# A nanobody against a SPASM domain protein from Agathobacter ruminis

A histidine on one of the target's helices was the site's most distinctive residue, surrounded by side chains from the binder's CDR1, CDR2 and framework. The target was a 4Fe4S-binding SPASM domain-containing protein from Agathobacter ruminis, possibly a single domain of it, and the binder was a 121-residue nanobody. All structures and binding outcomes here are computed predictions, with no experiment behind them.

Target: MKKGPIYCTRTEYLNHWVLLPDGSVTLCCMDFGLKHVMGNLIDHTYDEIIHMQPYQDLISGMNAQMSDILCRKCTSSRVR

Starting nanobody: QVQLVESGGGSVQAGGSLRLSCAASGVTSSTISLGWFRQAPGKQREFVAAIDLNNGRTYYADSVKGRFTITRDNAKNTMYLQMDSLKPEDTAVYYCNALDRISRHYLEVYWGQGTQVTVSS

In silico complex, binder last:
């Protein structure tokens, strides 16, 4: 598990969300367990979701020394 | 680097009003938004309001819509949260924050120290 600040080499700002049938969006195609549900596009626009807690907590987790986020185990992330 | 200092917290009776201020320094064209979150004891931090610095649009949590208003004074580099019709459930530490584009690959969230708001019934 990677430690310290990381970034995703496949996305810009974790912007490759996966849309589910109920309108929910998850972090990316690697989020099979739905660990990082960002919000719901029936209820909120993309611009609203990036200002909300799930997305901002994920960004904070990317910048921490250690955090419980999928990206720390992902082969596409790198230590900064 | 964005730096944020909150002020204006205090105690007020239900139905009352308070205005919070956030002095924001280091805001540049890379700063995406300024906003407010709050955290009550034993609860997760929750979104309250935000203003997008590129288009000026404002966003509010459903629980505060119609009661809270976020504004920005560009001349003073200060963001405000006007809180009206306050309820005991609004009691929390209020944090201002900034979402900032560090580079084309990195974002950062900056947080202030927080200011206490207490609403008694």
């Amino acid at each position: 598990m990677k430690k310290g600040p990381i970034y995703c080499t496949r996305t810009e700002y974790l912007n490759h969300w996966v849309l589910l049938p109920d309108g929910s969006v998850t972090l990316c195609c690697m989020d099979f367990g739905l660990k990082h549900v960002m919000g719901n596009l029936i209820d909120h626009t993309y611009d609203e979701i990036i200002h909300m807690q799930p997305y901002q907590d994920l960004i904070s987790g990317m910048n921490a020394q250690m955090s419980d986020i999928l990206c720390r185990k992902c082969t596409s992330s790198r230590v900064r | 680097q964005v730096q944020l200092v909150e002020s204006g917290g205090g105690s007020v009776q239900a139905g009352g009003s308070l205005r919070l201020s956030c002095a924001a320094s280091g805001v540049t064209s890379s700063t995406i938004s300024l906003g407010w979150f709050r955290q009550a004891p034993g609860k997760q931090r929750e979104f309250v309001a935000a203003i997008d610095l590129n288009n000026g649009r404002t966003y509010y949590a459903d629980s505060v819509k119609g009661r809270f208003t976020i504004t920005r004074d560009n001349a003073k580099n200060t963001m405000y949260l006007q809180m009206d019709s306050l309820k005991p459930e609004d009691t929390a530490v209020y944090y201002c924050n900034a979402l900032d584009r560090i580079s084309r690959h990195y974002l950062e969230v900056y947080w202030g120290q927080g200011t206490q708001v207490t609403v008694s019934s």

Numbering runs sequentially along each chain, not by an antibody scheme. That histidine was the target's His51, and CDR3 stretched from the nearby Gln56, Ile59 and Asn63 to Tyr7, Tyr13 and Arg80. Each design made changes to the template, the best binder up to that point.

## The helical face around His51

Following Y59D, the target was predicted to be bound less well than by the template. The binder's Tyr59, in CDR2, had packed against the target's Asp47, Glu48 and His51, and the variant had no reliable pose. Aspartate gave up the ring and brought negative charge toward an acidic patch, so repulsion was a plausible cause.

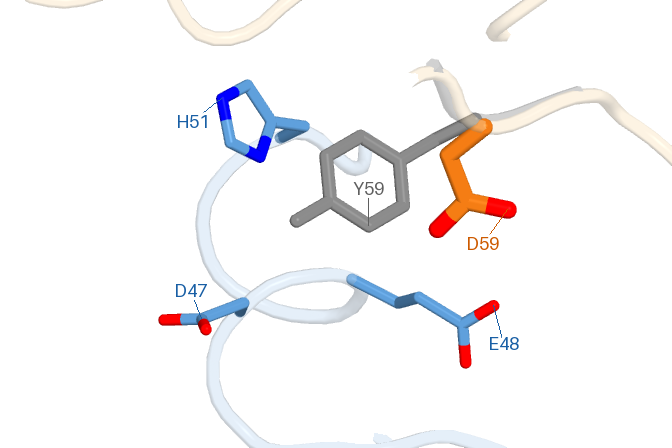
Y59D laid onto the earlier pose near the target's Asp47, Glu48 and His51, with the old side chain gray, the new one orange and target residues blue. Only one of the repeated predictions is pictured each time, with dashes for its possible hydrogen bonds; a bond that most other predictions lack is treated as absent in the text.

Relative to the template, a design with S33E, Y59L, Y106F and V109R was predicted to bind worse. The binder's Ser33 had hydrogen-bonded to the target's His51, Tyr106 had lain against its Tyr7 and Arg80, and Val109 against its Gln56 and Ile59. Arginine in that partly hydrophobic spot may have been costly, but the complex could not be modelled confidently and no change was isolated.

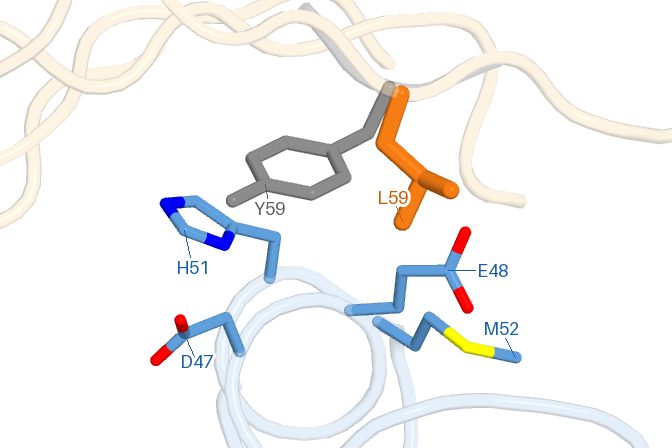
Y59L overlaid on the earlier pose, with the target's Asp47, Glu48, His51 and Met52.

L99R made the predicted interaction weaker than the template's. The binder's Leu99, in CDR3, had only grazed the target's Ile50 and Gln56, yet replacing it left the pose uncertain. There may have been little room there for a long, charged side chain.

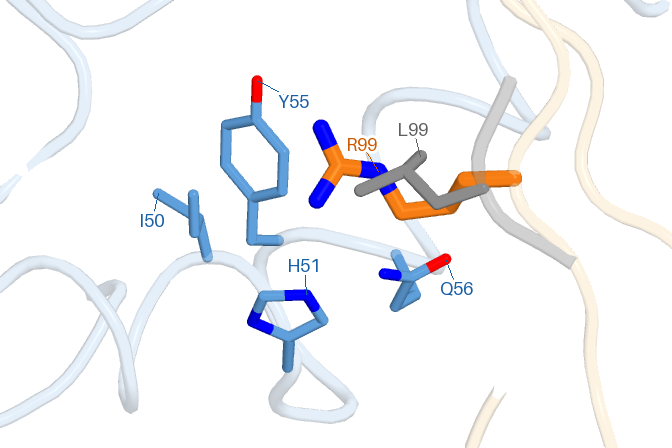
L99R beside the target's Ile50, His51, Tyr55 and Gln56.

## Asn63 and the strand at Tyr7

The E108H variant was predicted to bind more strongly, and it became the template. In CDR3, Glu108 had packed and hydrogen-bonded against the target's Asn63, while histidine kept only the packing. However, the binder's Val109 gained a backbone hydrogen bond to Asn63 and its Trp111 a hydrogen bond to the target's Ser60, although its Arg45 lost a backbone bond to the target's Gln53. The benefit seemed to come from how the neighbouring residues settled.

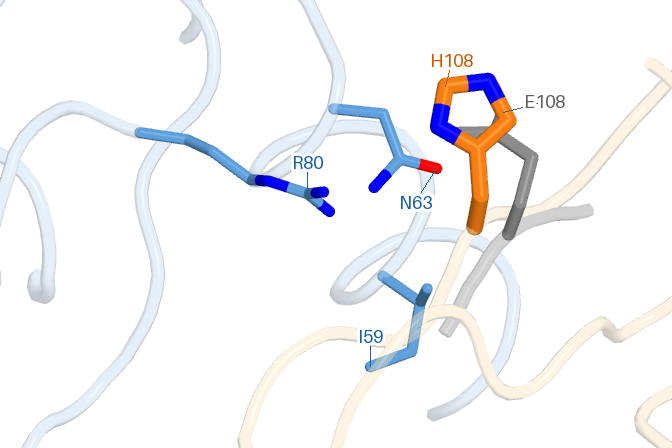
E108H with the target's Ile59, Asn63 and Arg80.

The binder with T28I and H108L was a weaker predicted hit than the template. Position 28, in CDR1, had no stable target contact as either threonine or isoleucine. Leucine still packed on the target's Asn63, but the binder's Val109 lost its backbone bond there and its Tyr106 left the target's Tyr7. This suggested that packing alone was not enough at 108, though T28I may have contributed.

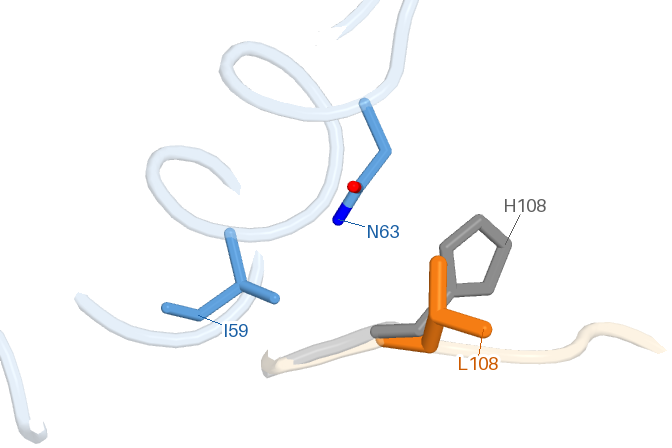
H108L next to the target's Ile59 and Asn63.

With I51L and H105Q, the target was expected to be bound better, and both changes were carried forward. The binder's position 51 made no lasting contact before or after. Its His105 had packed on the target's Tyr7 and hydrogen-bonded to the backbone of Cys8 and Thr11. Glutamine kept Tyr7 and moved to Thr9, packing on it and bonding to its backbone. A flexible amide may have suited this loop, but an indirect effect of I51L could not be excluded.

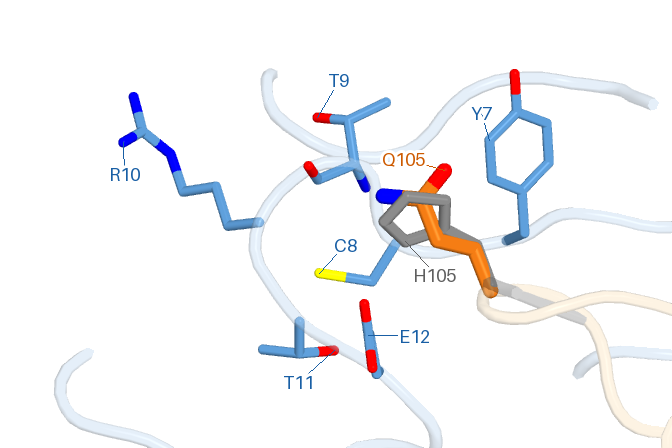
H105Q along the target's Tyr7, Cys8, Thr9, Arg10, Thr11 and Glu12.

## The patch of Tyr13, Tyr55 and Ile59

Relative to the template, I102D with L107E was predicted to bind far worse. The binder's Leu107 had rested on the target's Tyr13, Tyr55 and Ile59. Glutamate stayed there and even hydrogen-bonded to Tyr55, but that was unlikely to repay the cost of taking a charge out of water into a hydrophobic patch. Meanwhile, Asp102 lost isoleucine's faint contact with the target's Arg80, and the binder's Tyr106 slipped off the target's Pro5 and Ile6.

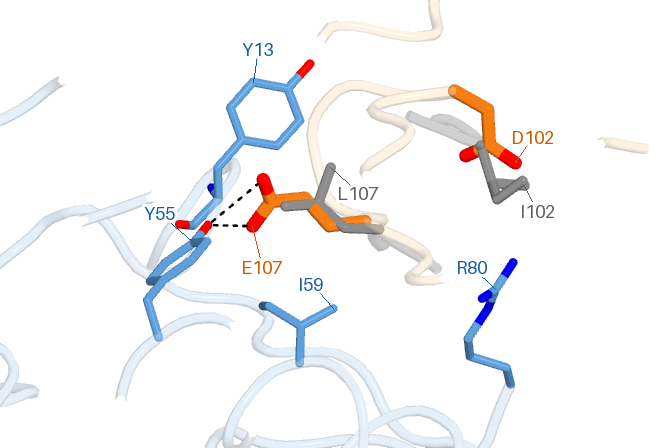
L107E and I102D with the target's Tyr13, Tyr55, Ile59 and Arg80.

Together, L99I, Y106W, L107F and V109Q made the modelled interaction much weaker, and no dependable pose emerged. In the template, the binder's Tyr106 had covered the target's Pro5, Ile6, Tyr7 and Arg80 and hydrogen-bonded to Asn63, while its Val109 had packed on the target's Ile59 and Ser60. Larger rings at 106 and 107 may have crowded the loop, although any of the changes could have been responsible.

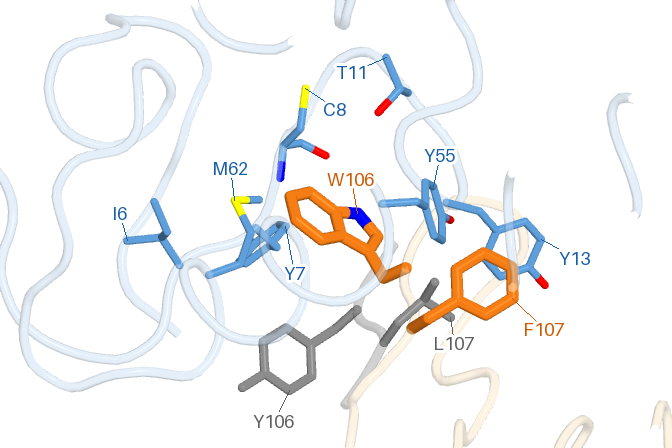
Y106W and L107F laid onto the earlier pose, near the target's Ile6, Tyr7, Tyr13, Tyr55 and Met62.

The variant with L99F, R104H, Y106R and L107F was expected to bind much less strongly. The binder's Arg104 had packed against the target's Glu12, a natural partner for a positive side chain, whereas arginine at 106 would have faced the like-charged Arg80 of the target. Both leucines also became bulkier. With the placement unresolved, these remained only possible explanations.

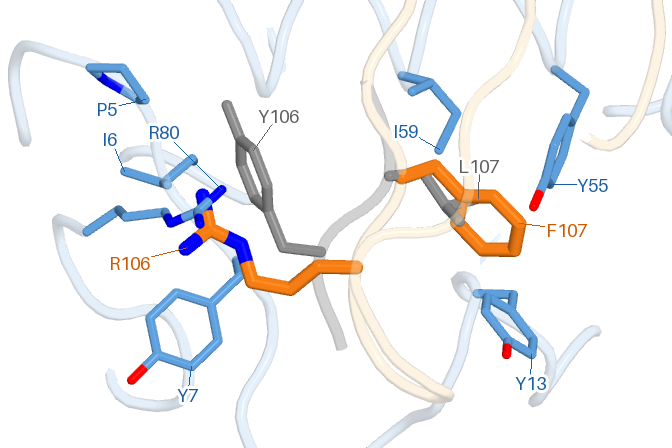
Y106R and L107F overlaid on the earlier pose, with the target's Pro5, Ile6, Tyr7, Tyr13, Tyr55, Ile59 and Arg80.

The binder with Y59E, R104W, Y106L and H108N was a far weaker predicted hit, again lacking a trustworthy pose. It put an acid back beside the target's Asp47 and Glu48, removed the positive charge near Glu12, and replaced the rings that had met Tyr7 and Asn63. Their separate costs could not be told apart.

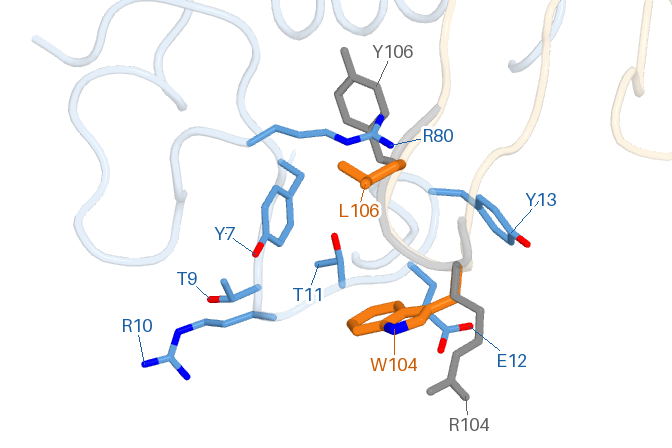
R104W and Y106L placed on the earlier pose, by the target's Tyr7, Thr9, Glu12, Tyr13 and Arg80.

## Arg80 and the Thr9 loop

Following I102E, the target was predicted to be bound worse than by the template. Where isoleucine had just brushed the target's Arg80, glutamate formed a salt bridge. The binder's Arg101 also paired with the target's Glu12 and its Leu99 packed on the target's Ile59, but its Gln105 lost the bond to the target's Thr9 backbone. The contacts did not readily explain the result, though exposed salt bridges often yield little because water competes for both partners.

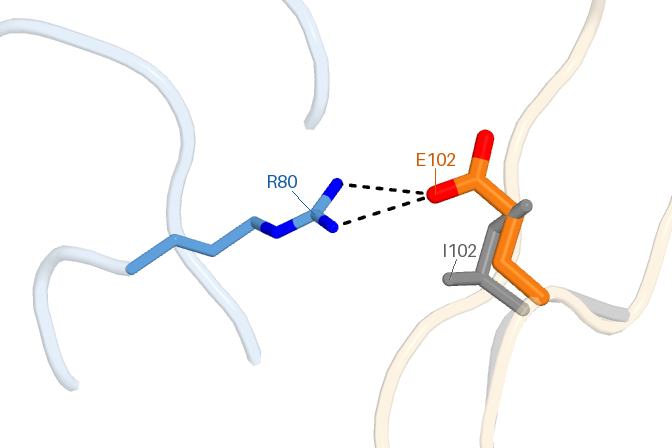
I102E and the target's Arg80.

Relative to the template, Q105H with V109Y was computed to bind far worse, and its position on the target was uncertain. Histidine replaced the glutamine that had bonded to the target's Thr9, but it had been accommodated there in earlier templates. Suspicion therefore leaned toward tyrosine, which was perhaps too large for valine's place against the target's Ile59 and Ser60.

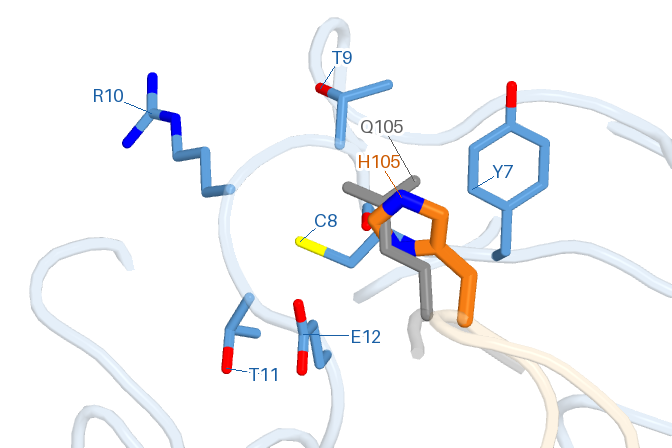
Q105H beside the target's stretch from Tyr7 to Glu12.

L99W with Q105T made the computed interaction much weaker, with no convincing pose. Tryptophan brought considerable bulk to where leucine had skimmed the target's Ile50, Tyr55, Gln56 and Ile59. Threonine was possibly too short to reach the target's Thr9 backbone as glutamine had. Either could have been the cause.

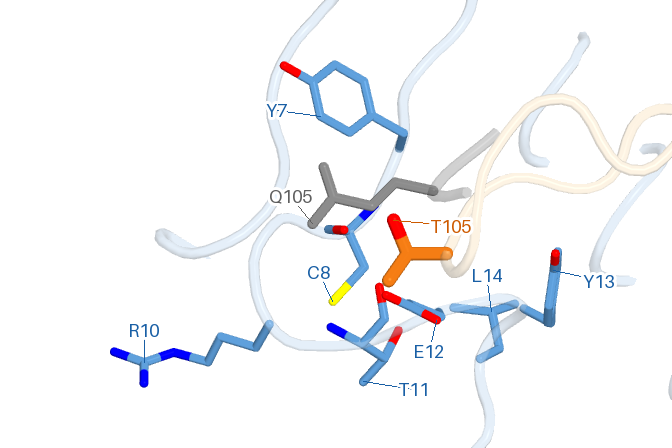
Q105T laid onto the earlier pose, near the target's Tyr7, Cys8, Thr11, Glu12 and Tyr13.

## Across the site from His51 to Tyr13

The variant with S33H, Y59V, R101L and I102E was predicted to bind more strongly, and it became the template. Serine at 33 had by then been in only light contact, whereas histidine packed on the target's His51 and hydrogen-bonded to both His51 and Gln56. Valine at 59 kept the target's Glu48 and His51 but let go of Asp47. Leucine at 101 added the target's Tyr55 to the Tyr13 contact that arginine had made, a reasonable match of hydrophobic surfaces. Glu102 merely grazed Tyr13, with no salt bridge.

Nearby, the binder's Asp52 gained a hydrogen bond to the target's His51, and its Ile32 and Leu99 packed on the target's Ile50 and Tyr55, respectively. Some contacts went, including the bond from the binder's Gln105 to the target's Thr9. The gain belonged to the set, and I102E, unfavorable alone, may simply have been carried along.

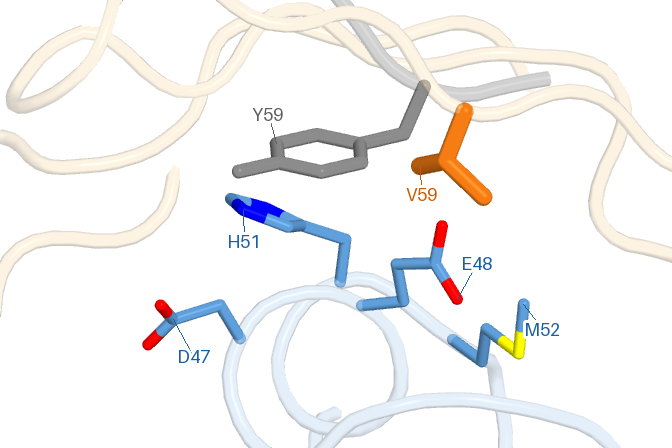
Y59V with the target's Asp47, Glu48, His51 and Met52.

The binder with L99V, L101Y, S103D and L107T was a much weaker predicted hit. Val99 kept the target's Ile59 but lost Tyr55 and Gln56. Thr107 gave up leucine's packing on the target's Tyr13, Leu14 and Ile59, making only hydrogen bonds, to Asn63 and Arg80. Tyr101 traded packing on the target's Tyr55 for a hydrogen bond, and Asp103 lost serine's slight contacts. The new polar bonds apparently could not replace the hydrophobic cover.

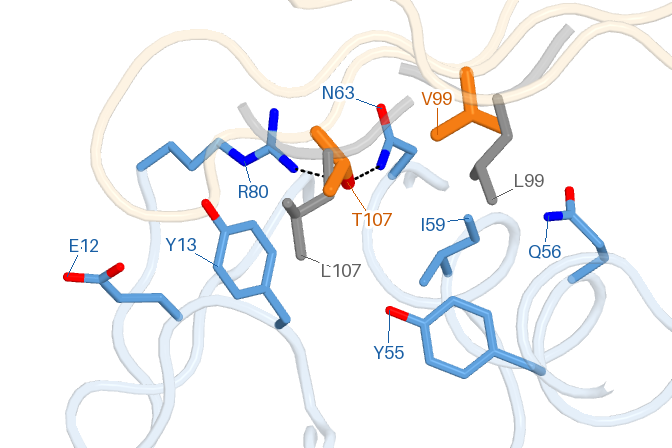
L107T and L99V with the target's Tyr13, Tyr55, Gln56, Ile59, Asn63 and Arg80.

After H33N, R104S, Y106L and L107F, the target was expected to be bound far less well, and no pose could be trusted. The binder's Arg104 had by now packed on the target's Tyr7, bonded to the Thr9 backbone and formed a salt bridge with Glu12, a reach that serine lacked. His33 and Leu107 were well-engaged binder residues too, while Tyr106 had become marginal. Every design containing L107F had fared badly, though it was never tested alone.

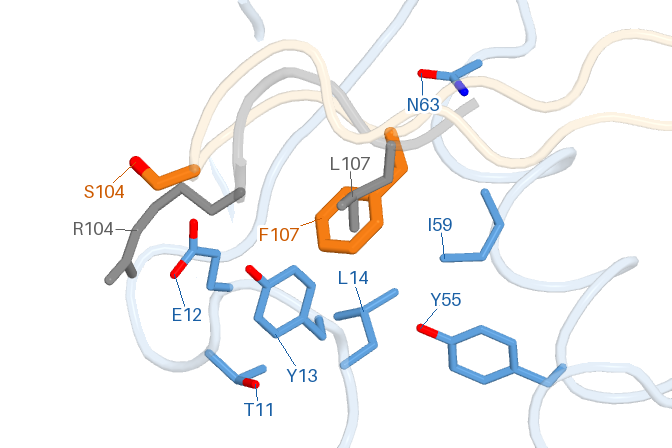
L107F and R104S with the target's Glu12, Tyr13, Leu14, Tyr55, Ile59 and Asn63.

## Gln56 and the acidic end of the helix

Relative to the template, V59N with Q105L was predicted to bind far worse, and the nanobody shifted on the target. Asn59 left the target's Glu48 and His51 to pack on Asp47 and hydrogen-bond to Thr45. Leu105 kept the target's Tyr7 but lost a backbone bond to Arg80. The binder's His33 also lost its bond to the target's Gln56, so the damage may have come from the displacement as a whole.

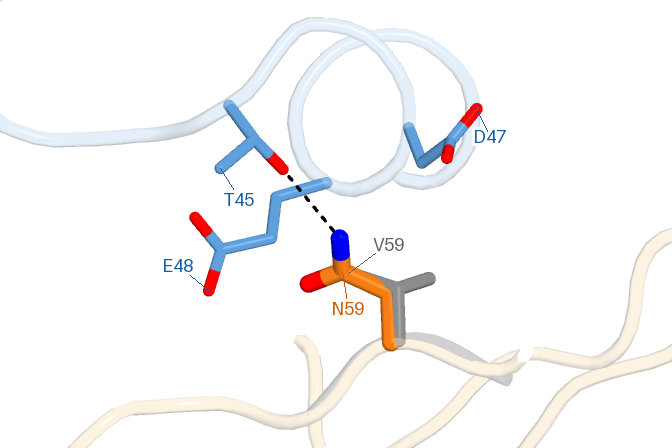
V59N near the target's Thr45, Asp47 and Glu48, with the old binder laid onto the new pose.

N97V made the predicted interaction much weaker than the template's and left no credible pose. The binder's Asn97, at the base of CDR3, had hydrogen-bonded to the target's Gln56 in both the starting design and the template. Valine's side chain could not do so. Because this change came alone, it pointed to that amide pairing as an anchor, although an effect on loop shape was also possible.

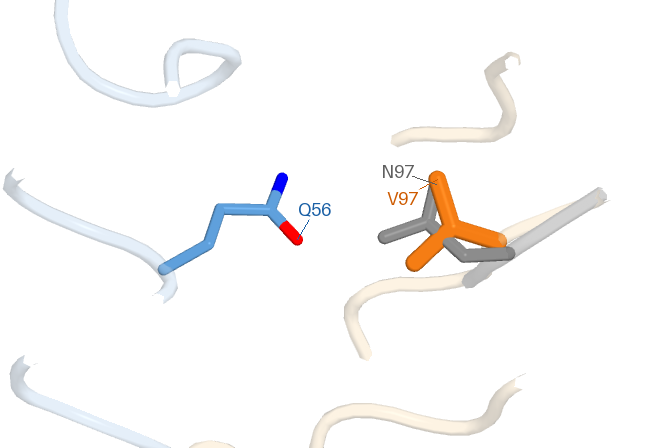
N97V overlaid on the earlier pose, with the target's Gln56.

The variant with I32N and N55D was expected to bind less strongly. The binder's Ile32 had packed on the target's Ile50, whereas asparagine only brushed the target's His51. In CDR2, Asp55 put a negative charge close to the target's Asp47, which the neutral asparagine had lightly touched. Lost packing and repulsion were both plausible costs.

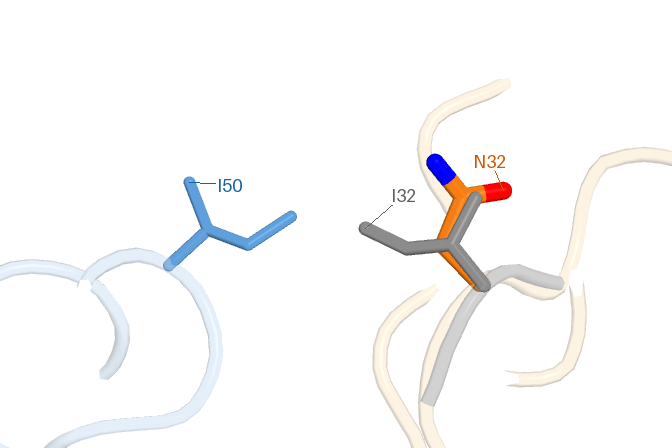
I32N beside the target's Ile50.

## What the target wants

The best design carried S33H, I51L, Y59V, R101L, I102E, H105Q and E108H. It was predicted to bind far better than the starting nanobody, with a confidently modelled interface.

Final nanobody: QVQLVESGGGSVQAGGSLRLSCAASGVTSSTIHLGWFRQAPGKQREFVAALDLNNGRTVYADSVKGRFTITRDNAKNTMYLQMDSLKPEDTAVYYCNALDLESRQYLHVYWGQGTQVTVSS

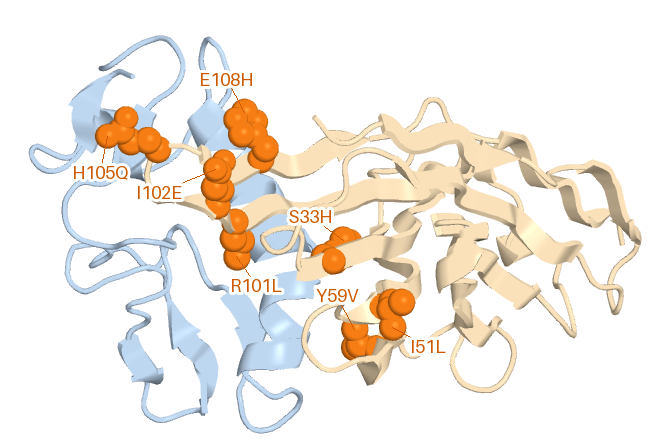
The whole final complex, with the target pale blue, the binder pale orange and side chains that differ from the start as orange spheres.

The predictions favored enclosing the target's His51 with the binder's His33, Phe47, Ala50, Asp52 and Val59, and meeting the target's Gln56 with hydrogen bonds from His33 and Asn97. They favored medium-sized aliphatic side chains on the hydrophobic surface: the binder's Leu99, Leu101, Leu107 and Val109 over the target's Tyr13, Leu14, Tyr55 and Ile59, and Ile32 on the target's Ile50. At the edges, they favored arginine at 104 for the target's Glu12, glutamine at 105 beside its Tyr7, and histidine at 108 against its Asn63.

They disfavored acids near the target's Asp47 and Glu48, charged, polar or bulkier replacements for the binder's Leu99, Leu107 and Val109, and loss of its Asn97. The evidence was clearest for Y59D, L99R, E108H, I102E and N97V, which were tested singly, and the rest was inferred from combinations. An added salt bridge or hydrogen bond was not in itself a sign of better predicted binding, particularly when it cost hydrophobic packing.